User: The target is a class GN sortase from Gammaproteobacteria.

Target sequence: MASALLLAANAAWLPAKAVLAQQLLQSSWRSAQADGRAHRPWPWADTHAVAKLVQPRLGVSQVVLAGDSGRPLAFGPGWAQSSAAPGSGLGTTVISGHRDTHFAWLRDVRREDAVTLETAQGPREFRVASMQVVDSRLHRIATGQDGAQLVLVTCWPFDAVAPRGPMRYVVTLVPV

Starting binder: MTEKEKVELLFKKLFKFIESLAKSEYDDKKVDPKDFLSKDDWKLIYKIAEKYSGKPYKDEADVSVAFFEYYFKEIKKQ

The two are predicted to dock like this:
Amino acid sequence: MASALLLAANAAWLPAKAVLAQQLLQSSWRSAQADGRAHRPWPWADTHAVAKLVQPRLGVSQVVLAGDSGRPLAFGPGWAQSSAAPGSGLGTTVISGHRDTHFAWLRDVRREDAVTLETAQGPREFRVASMQVVDSRLHRIATGQDGAQLVLVTCWPFDAVAPRGPMRYVVTLVPV
Amino acid sequence: MTEKEKVELLFKKLFKFIESLAKSEYDDKKVDPKDFLSKDDWKLIYKIAEKYSGKPYKDEADVSVAFFEYYFKEIKKQ
């Protein structure tokens, strides 16, 4: 019963994943804000909180982790470490997240929505400049000082049954 | 092993299972719950969570939420 039920009802585990992620990440971010140092959200973690995304209209408050590979993305949005560090002001910060969980809200984003990125150097205010669907095989996100300062990325389309496609939903934000 | 240490071990096992399950959305690896928690582990999780909340749970996903709430409020004092 337990094994078959757990495998067949993967979506039923979403509340447990959300509670776990919220508690551990919020705790580590509060610690990082207090002393300016990286704090592991749990003892064997290979990542740490680096920022917090806030979008008031959609009720979003999410801690961002260092790294955008599979393990960090299991629990929250991840900063692509090849891109500018959150709050550095030295180029474009790229943050990725799962379409079905952490970045599902990107579906409802509109141009001019306000987004705050809380960083170790304080809050940074952004507005949504554009949203576009791109083919990840043909499109590379510019990370230099080219104008865009924050890019949020997830898989597209939002209602797809296939878990892996080349198409990405890209939200580009600029400083206010 | 102290009671706190037993709870910490259960938390680690349950966390690893939930972490692997979440990652399975991105890789093609199968997640077998028996690789993470035994039947005896689940019995303890139910016992702890039901004692803490005062109500019964009928599936592992729901009891896991209650166990995490217990863990963070009573063990980590958050």

Model: All the structures and binding effects discussed here are predicted by computation rather than measured in a laboratory.

User: Does changing the binder's Phe15 to Leu, Ser64 to Thr and Glu69 to Arg strengthen or weaken the predicted complex?

Model: It strengthens it, and this variant becomes the reference. In the binder's third helix, Thr64 keeps serine's contact with target Trp13 and adds Ala16, plausibly through its extra methyl group. Arg69 rests against target Val19, which glutamate only grazed. In the first helix, Leu15 keeps target Leu20 but gives up Leu24, Trp42 and Trp44. With three replacements together, none can take the credit alone.

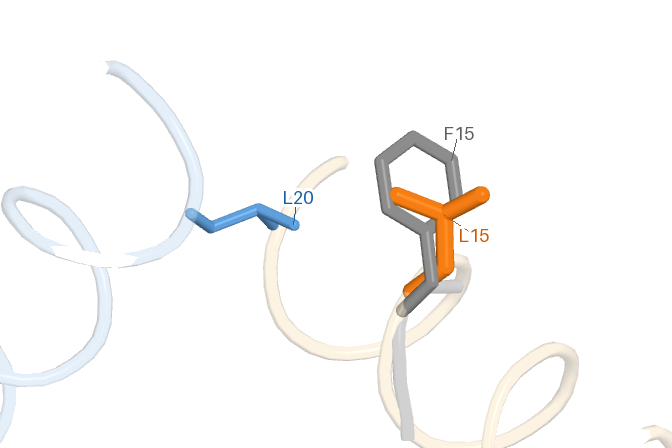
Phe15 to Leu near target Leu20, with the old binder overlaid on the new pose, the old side chain gray, the new one orange and target residues blue. Each close-up shows one of several predicted models, with close polar atoms joined by dashes; the discussion ignores those that don't recur across predictions.

User: Do Ala61 to Pro and Val65 to Thr make this a better binder?

Model: No, a far worse one by prediction. In the reference, these third-helix residues cover target Trp13, Pro15 and Ala16. The variant has no reliable placement on the target, so there are no new contacts to explain the loss.

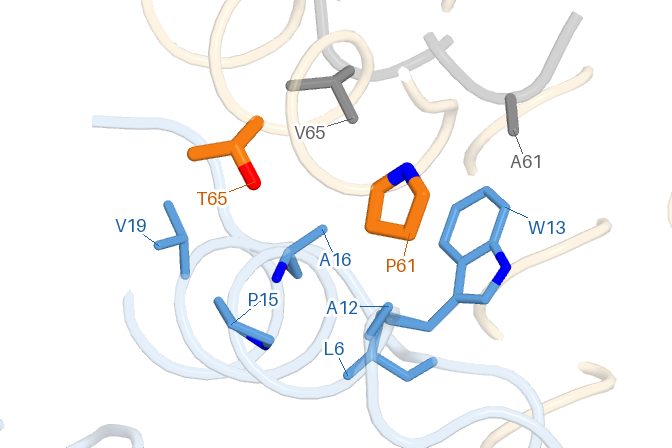
Ala61 to Pro and Val65 to Thr, with target Ala12, Trp13, Pro15 and Ala16.

User: Rate Lys12 to Tyr with Ala61 to Pro: helps, hurts or neutral?

Model: It helps predicted binding greatly, making this the new reference. Lys12 had no stable partner, whereas Tyr12 lies against target Trp44. Pro61 touches target Ala12 as well as Trp13. Both rings may help by covering nonpolar surface. The binder also shifts, bringing Leu15 onto target Leu24, Trp42 and Trp44, while binder Glu25 loses its salt bridge to target Lys17.

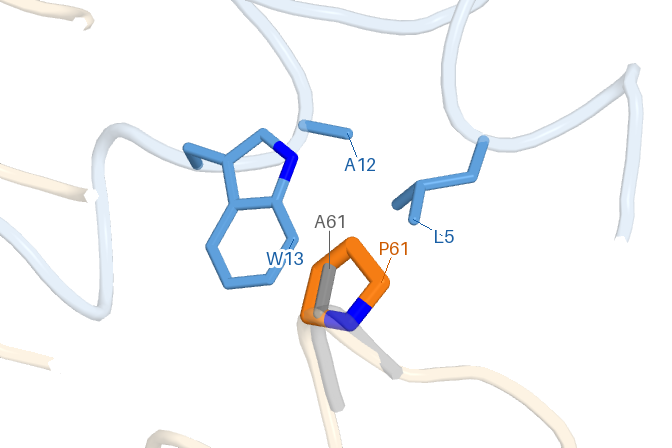
Ala61 to Pro beside target Ala12 and Trp13, with the old binder overlaid on the new pose.

User: True or false: Lys34 to His with Glu60 to Gln would boost affinity.

Model: False; predicted affinity falls sharply, and no dependable bound arrangement emerges. Binder Lys34 sits in a loop with no lasting target contact, while Glu60 lies against target Trp13. Each replacement removes a charge, but the contacts do not reveal why the pair is so costly.

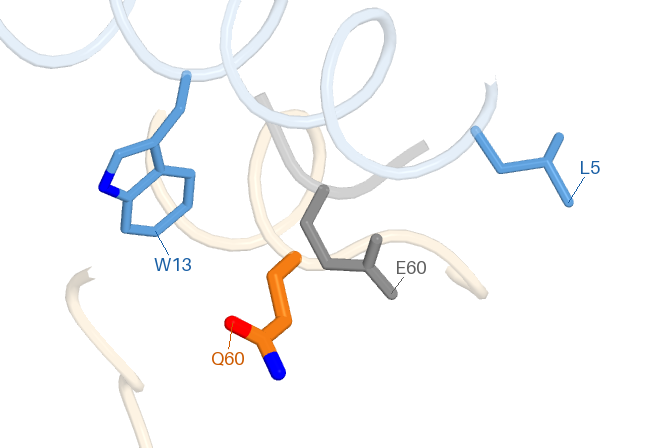
Glu60 to Gln, with target Leu5 and Trp13.

User: In what direction, if any, would Leu15 to Phe with Pro61 to Ala move binding?

Model: Steeply downward in the prediction. Both restore starting residues, and the binder shifts. Phe15 keeps target Leu20 and Leu24 but loses Trp42 and Trp44, while Ala61 keeps target Trp13 but loses Ala12. Binder Glu19 also loses its hydrogen bond to target Trp42. The Glu25 salt bridge returns, but apparently cannot make up for the looser fit around the tryptophans.

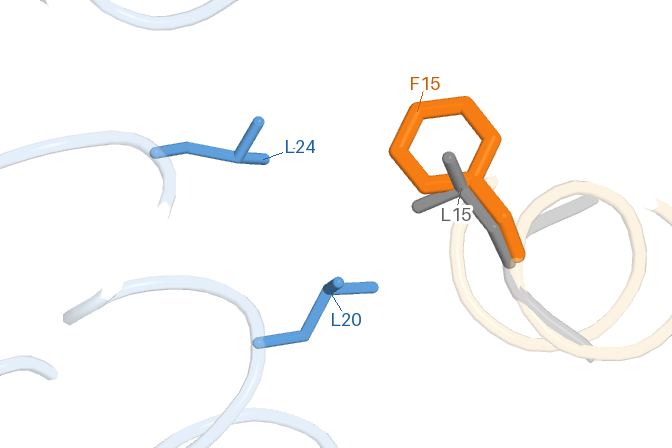
Leu15 to Phe beside target Leu20 and Leu24, with the old binder overlaid on the new pose.

User: Say whether Leu15 to Phe with Ile18 to Val raises binding.

Model: It doesn't; predicted binding drops a long way. Val18, in the first helix, touches the same target residues as isoleucine, Trp13, Lys17 and Leu20, with one carbon fewer. The binder shifts again, and position 15, Tyr12 and Glu19 all lose contacts with the target's Trp42 and Trp44 loop. The shared Phe15 is a suspect, though it is not tested alone.

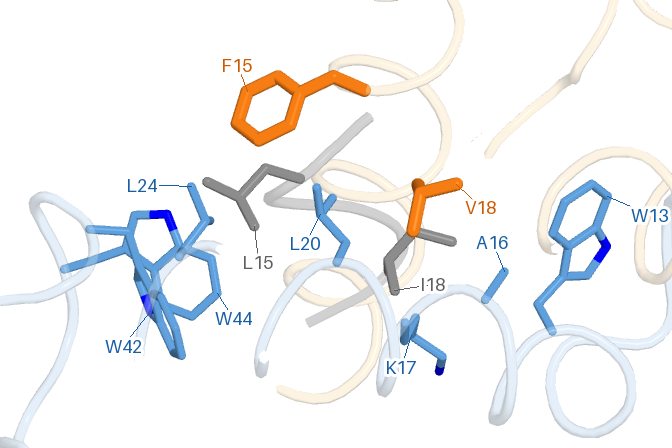
Leu15 to Phe and Ile18 to Val, with target Trp13, Lys17, Leu20, Leu24, Trp42 and Trp44.

User: Do Lys23 to Tyr and Val65 to Thr strengthen or weaken the complex?

Model: They strengthen the modelled complex, and both carry forward in the new reference. Lys23, in the first helix, formed a salt bridge with target Asp46 but sat near the like-charged Arg71. Tyr23 instead lies against target Arg71, Ala74 and Phe75, probably relieving repulsion, and binder Asp27 now pairs with Arg71. Thr65 keeps valine's contacts with target Pro15 and Ala16 and adds a hydrogen bond to the Ala16 backbone. Pro61 and Thr65 now coexist, so their earlier failure seems to depend on the surrounding sequence.

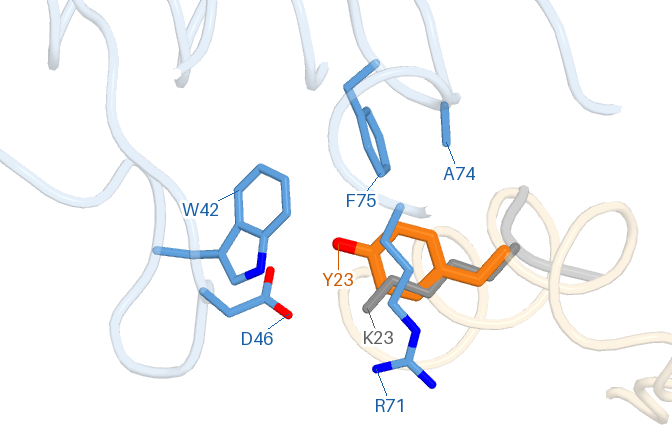
Lys23 to Tyr, with target Asp46, Arg71, Ala74 and Phe75.

User: Is the binder better with Leu21 to Met and Ala22 to Lys?

Model: No, it is predicted to be much worse, with no trustworthy docking position. In the reference's first helix, Leu21 touches target Trp13, and Ala22 fits against target Lys17 and Phe75. A long, positive side chain at 22 could crowd that spot and repel Lys17, though no new contacts confirm it.

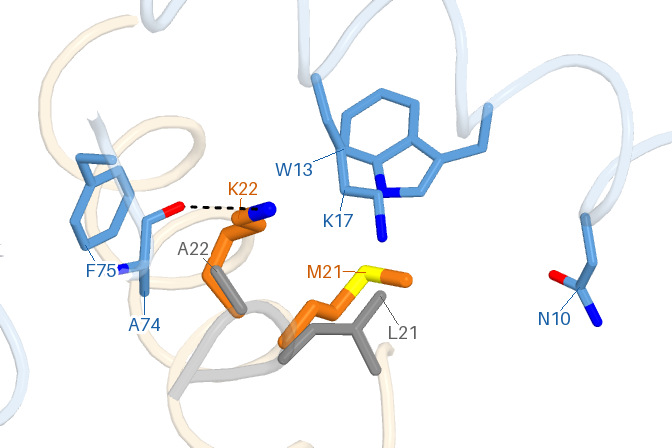
Leu21 to Met and Ala22 to Lys, with target Trp13, Lys17 and Phe75.

User: How do Ala22 to Ile and Tyr26 to Ile rate: helpful, harmful or neutral?

Model: Harmful to predicted binding. Ile22 adds target Ala74 to alanine's contacts, but binder Glu19 loses target Phe75 and binder Tyr23 loses Ala74, which suggests crowding. Tyr26 touched target Gly70 and hydrogen bonded to His98. Ile26, shorter and without a hydroxyl, reaches only Ala74.

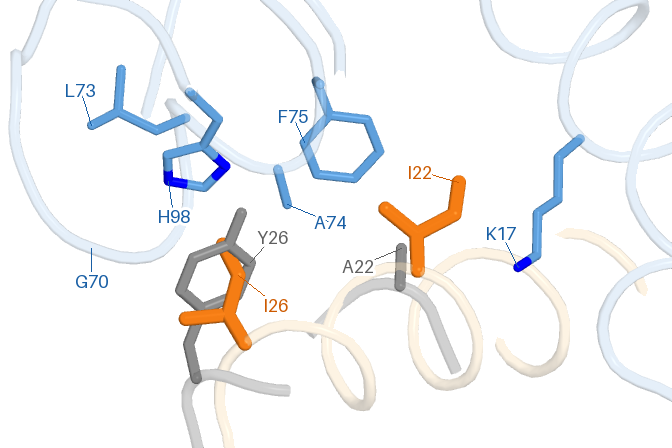
Ala22 to Ile and Tyr26 to Ile, with target Lys17, Gly70, Ala74, Phe75 and His98.

User: True or false: Leu21 to Glu, Pro61 to Val and Arg69 to Glu together increase affinity.

Model: False; computed affinity goes down. Glu21 still touches target Trp13, Glu69 still touches Val19, and Val61 adds Pro15 to proline's contacts. Elsewhere, binder Tyr12, Glu19 and Thr65 lose packing against target Pro43, Phe75 and Ala16, respectively. Carboxylates may suit these nonpolar partners poorly, but the three effects cannot be separated.

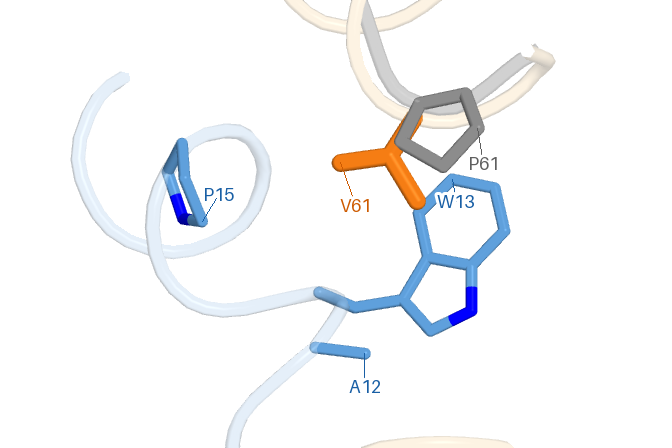
Pro61 to Val, with target Ala12, Trp13 and Pro15.

User: Which way, if any, does binding move with Leu15 to Phe, Thr65 to Val and Arg69 to Glu?

Model: Downward, according to the prediction. This time Phe15 keeps all of leucine's partners, so it does not always lose the tryptophans, although binder Tyr12 slips off target Pro43 and Glu19 packs less against target Trp42. Val65 cannot hydrogen bond to the backbone of target Ala16, and Glu69 no longer holds target Val19. Any of these losses could contribute.

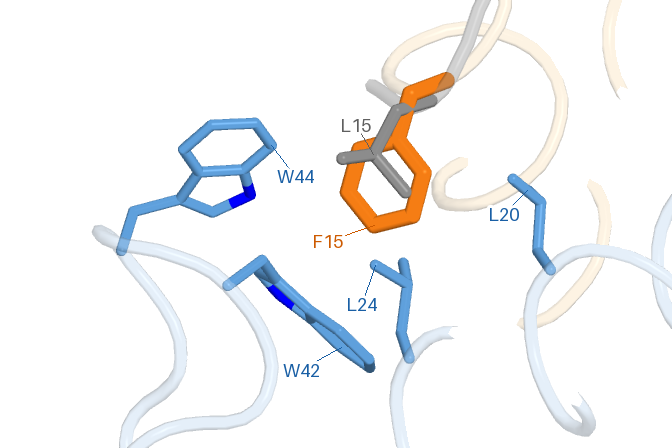
Leu15 to Phe, with target Leu20, Leu24, Trp42 and Trp44.

User: Say whether Glu19 to Leu with Gln78 to Glu improves binding.

Model: It doesn't; it lowers predicted binding. Glu19, in the first helix, hydrogen bonds to target Trp42 and Trp44. Leu19 still touches both, along with Phe75, and adds Leu20, but it cannot form those bonds. Binder Leu15 also loses target Leu24 and Trp42. Position 78, at the binder's tail, only brushes the target either way, so the missing hydrogen bonds are the likelier cause.

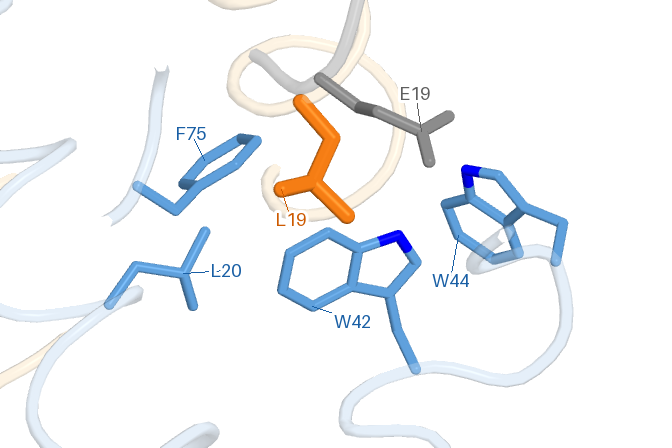
Glu19 to Leu, with target Leu20, Trp42, Trp44 and Phe75.

User: Do Phe11 to Tyr, Leu15 to Phe and Phe68 to Gln strengthen or weaken the complex?

Model: They weaken the predicted complex greatly. All three original side chains converge on target Leu20, and making two of them more polar plausibly undermines that hydrophobic cluster. The binder lands elsewhere, with Tyr11 on target Thr143, Phe15 on Thr92, Ile141 and Thr143, and Gln68 on Ala84 and hydrogen bonded to the Thr92 backbone.

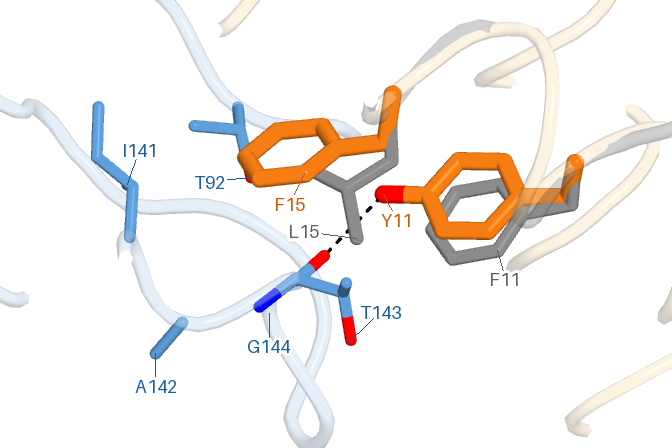
Phe11 to Tyr and Leu15 to Phe near target Thr92, Ile141 and Thr143, with the old binder overlaid on the new pose.

User: Would Pro61 to Arg with Phe72 to Ile make a better binder?

Model: No, the prediction is far worse. Phe72, in the third helix, spans target Val19, Leu20, Gln23 and Leu24, whereas the smaller Ile72 reaches only the last two. Binder Lys76 gains a contact with target Leu24 as Leu15 loses one. Arg61 keeps target Ala12 and Trp13 but brings a flexible, charged chain to a nonpolar spot. Either replacement could be costly.

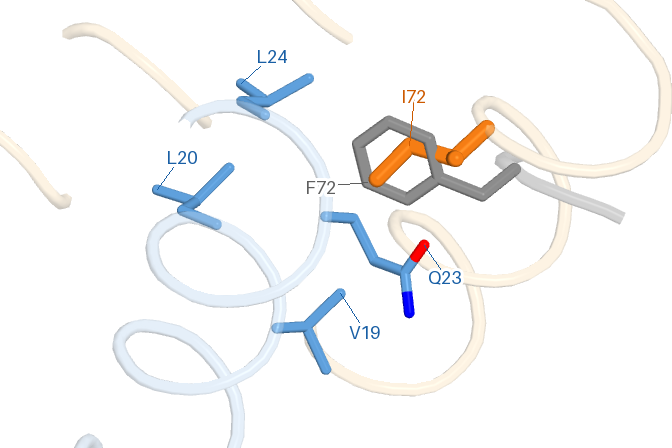
Phe72 to Ile, with target Val19, Leu20, Gln23 and Leu24.

User: Rate Thr64 to Trp with Phe68 to Leu: helps, hurts or neutral?

Model: It hurts predicted binding. Trp64 adds target Ala12 to threonine's contacts with Trp13 and Ala16, but neighboring Thr65 loses its packing on Ala16. Leu68 keeps target Ala16 and Leu20 but falls short of Val19. Extra bulk at 64 apparently does not compensate for less at 68.

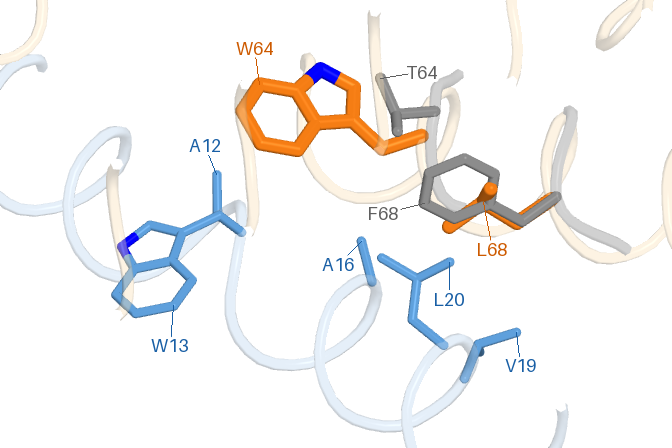
Thr64 to Trp and Phe68 to Leu, with target Ala12, Trp13, Ala16, Val19 and Leu20.

User: Which design is best overall?

Model: The reference that gained Tyr23 and Thr65, which also carries Tyr12, Leu15, Pro61, Thr64 and Arg69. It is predicted to bind far better than the start, with a confidently modelled interface.

Final binder: MTEKEKVELLFYKLLKFIESLAYSEYDDKKVDPKDFLSKDDWKLIYKIAEKYSGKPYKDEPDVTTAFFRYYFKEIKKQ

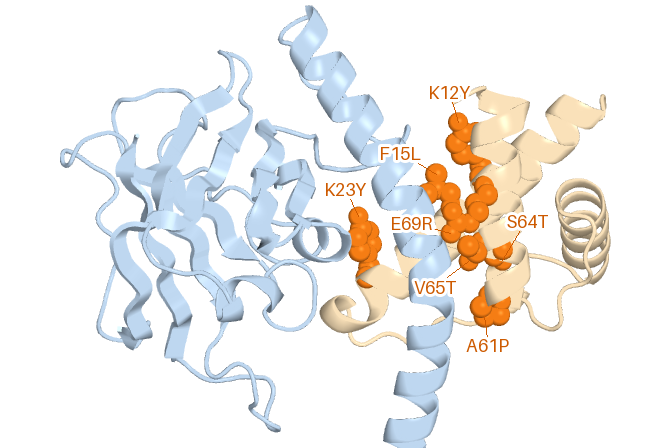
The final complex, with the target pale blue, the binder pale orange and side chains that differ from the start as orange spheres.

User: What does this target want from a binder?

Model: The predictions favor hydrophobic cover of the target helix from Ala12 to Leu24, though the preferences are inferred from combined replacements. Binder Phe11, Leu15, Ile18, Phe68 and Phe72 surround target Leu20. Binder Leu21 and the compact Pro61 and Thr64 meet target Trp13, and Arg69 lies against Val19.

At the target's Trp42 and Trp44 loop, they favor an aromatic residue at binder position 12, leucine at 15 and a hydrogen-bonding glutamate at 19. They also favor a small residue at 22, tyrosine at 23 beside target Arg71, Asp27 to pair with that arginine, Tyr26 to reach target His98, and Thr65 to bond to the target's Ala16 backbone.

The predictions argue against smaller or more polar residues around target Leu20, bulk at binder positions 22 and 64, positive charge beside target Lys17 or Arg71, and trading hydrogen bonds for extra nonpolar contact.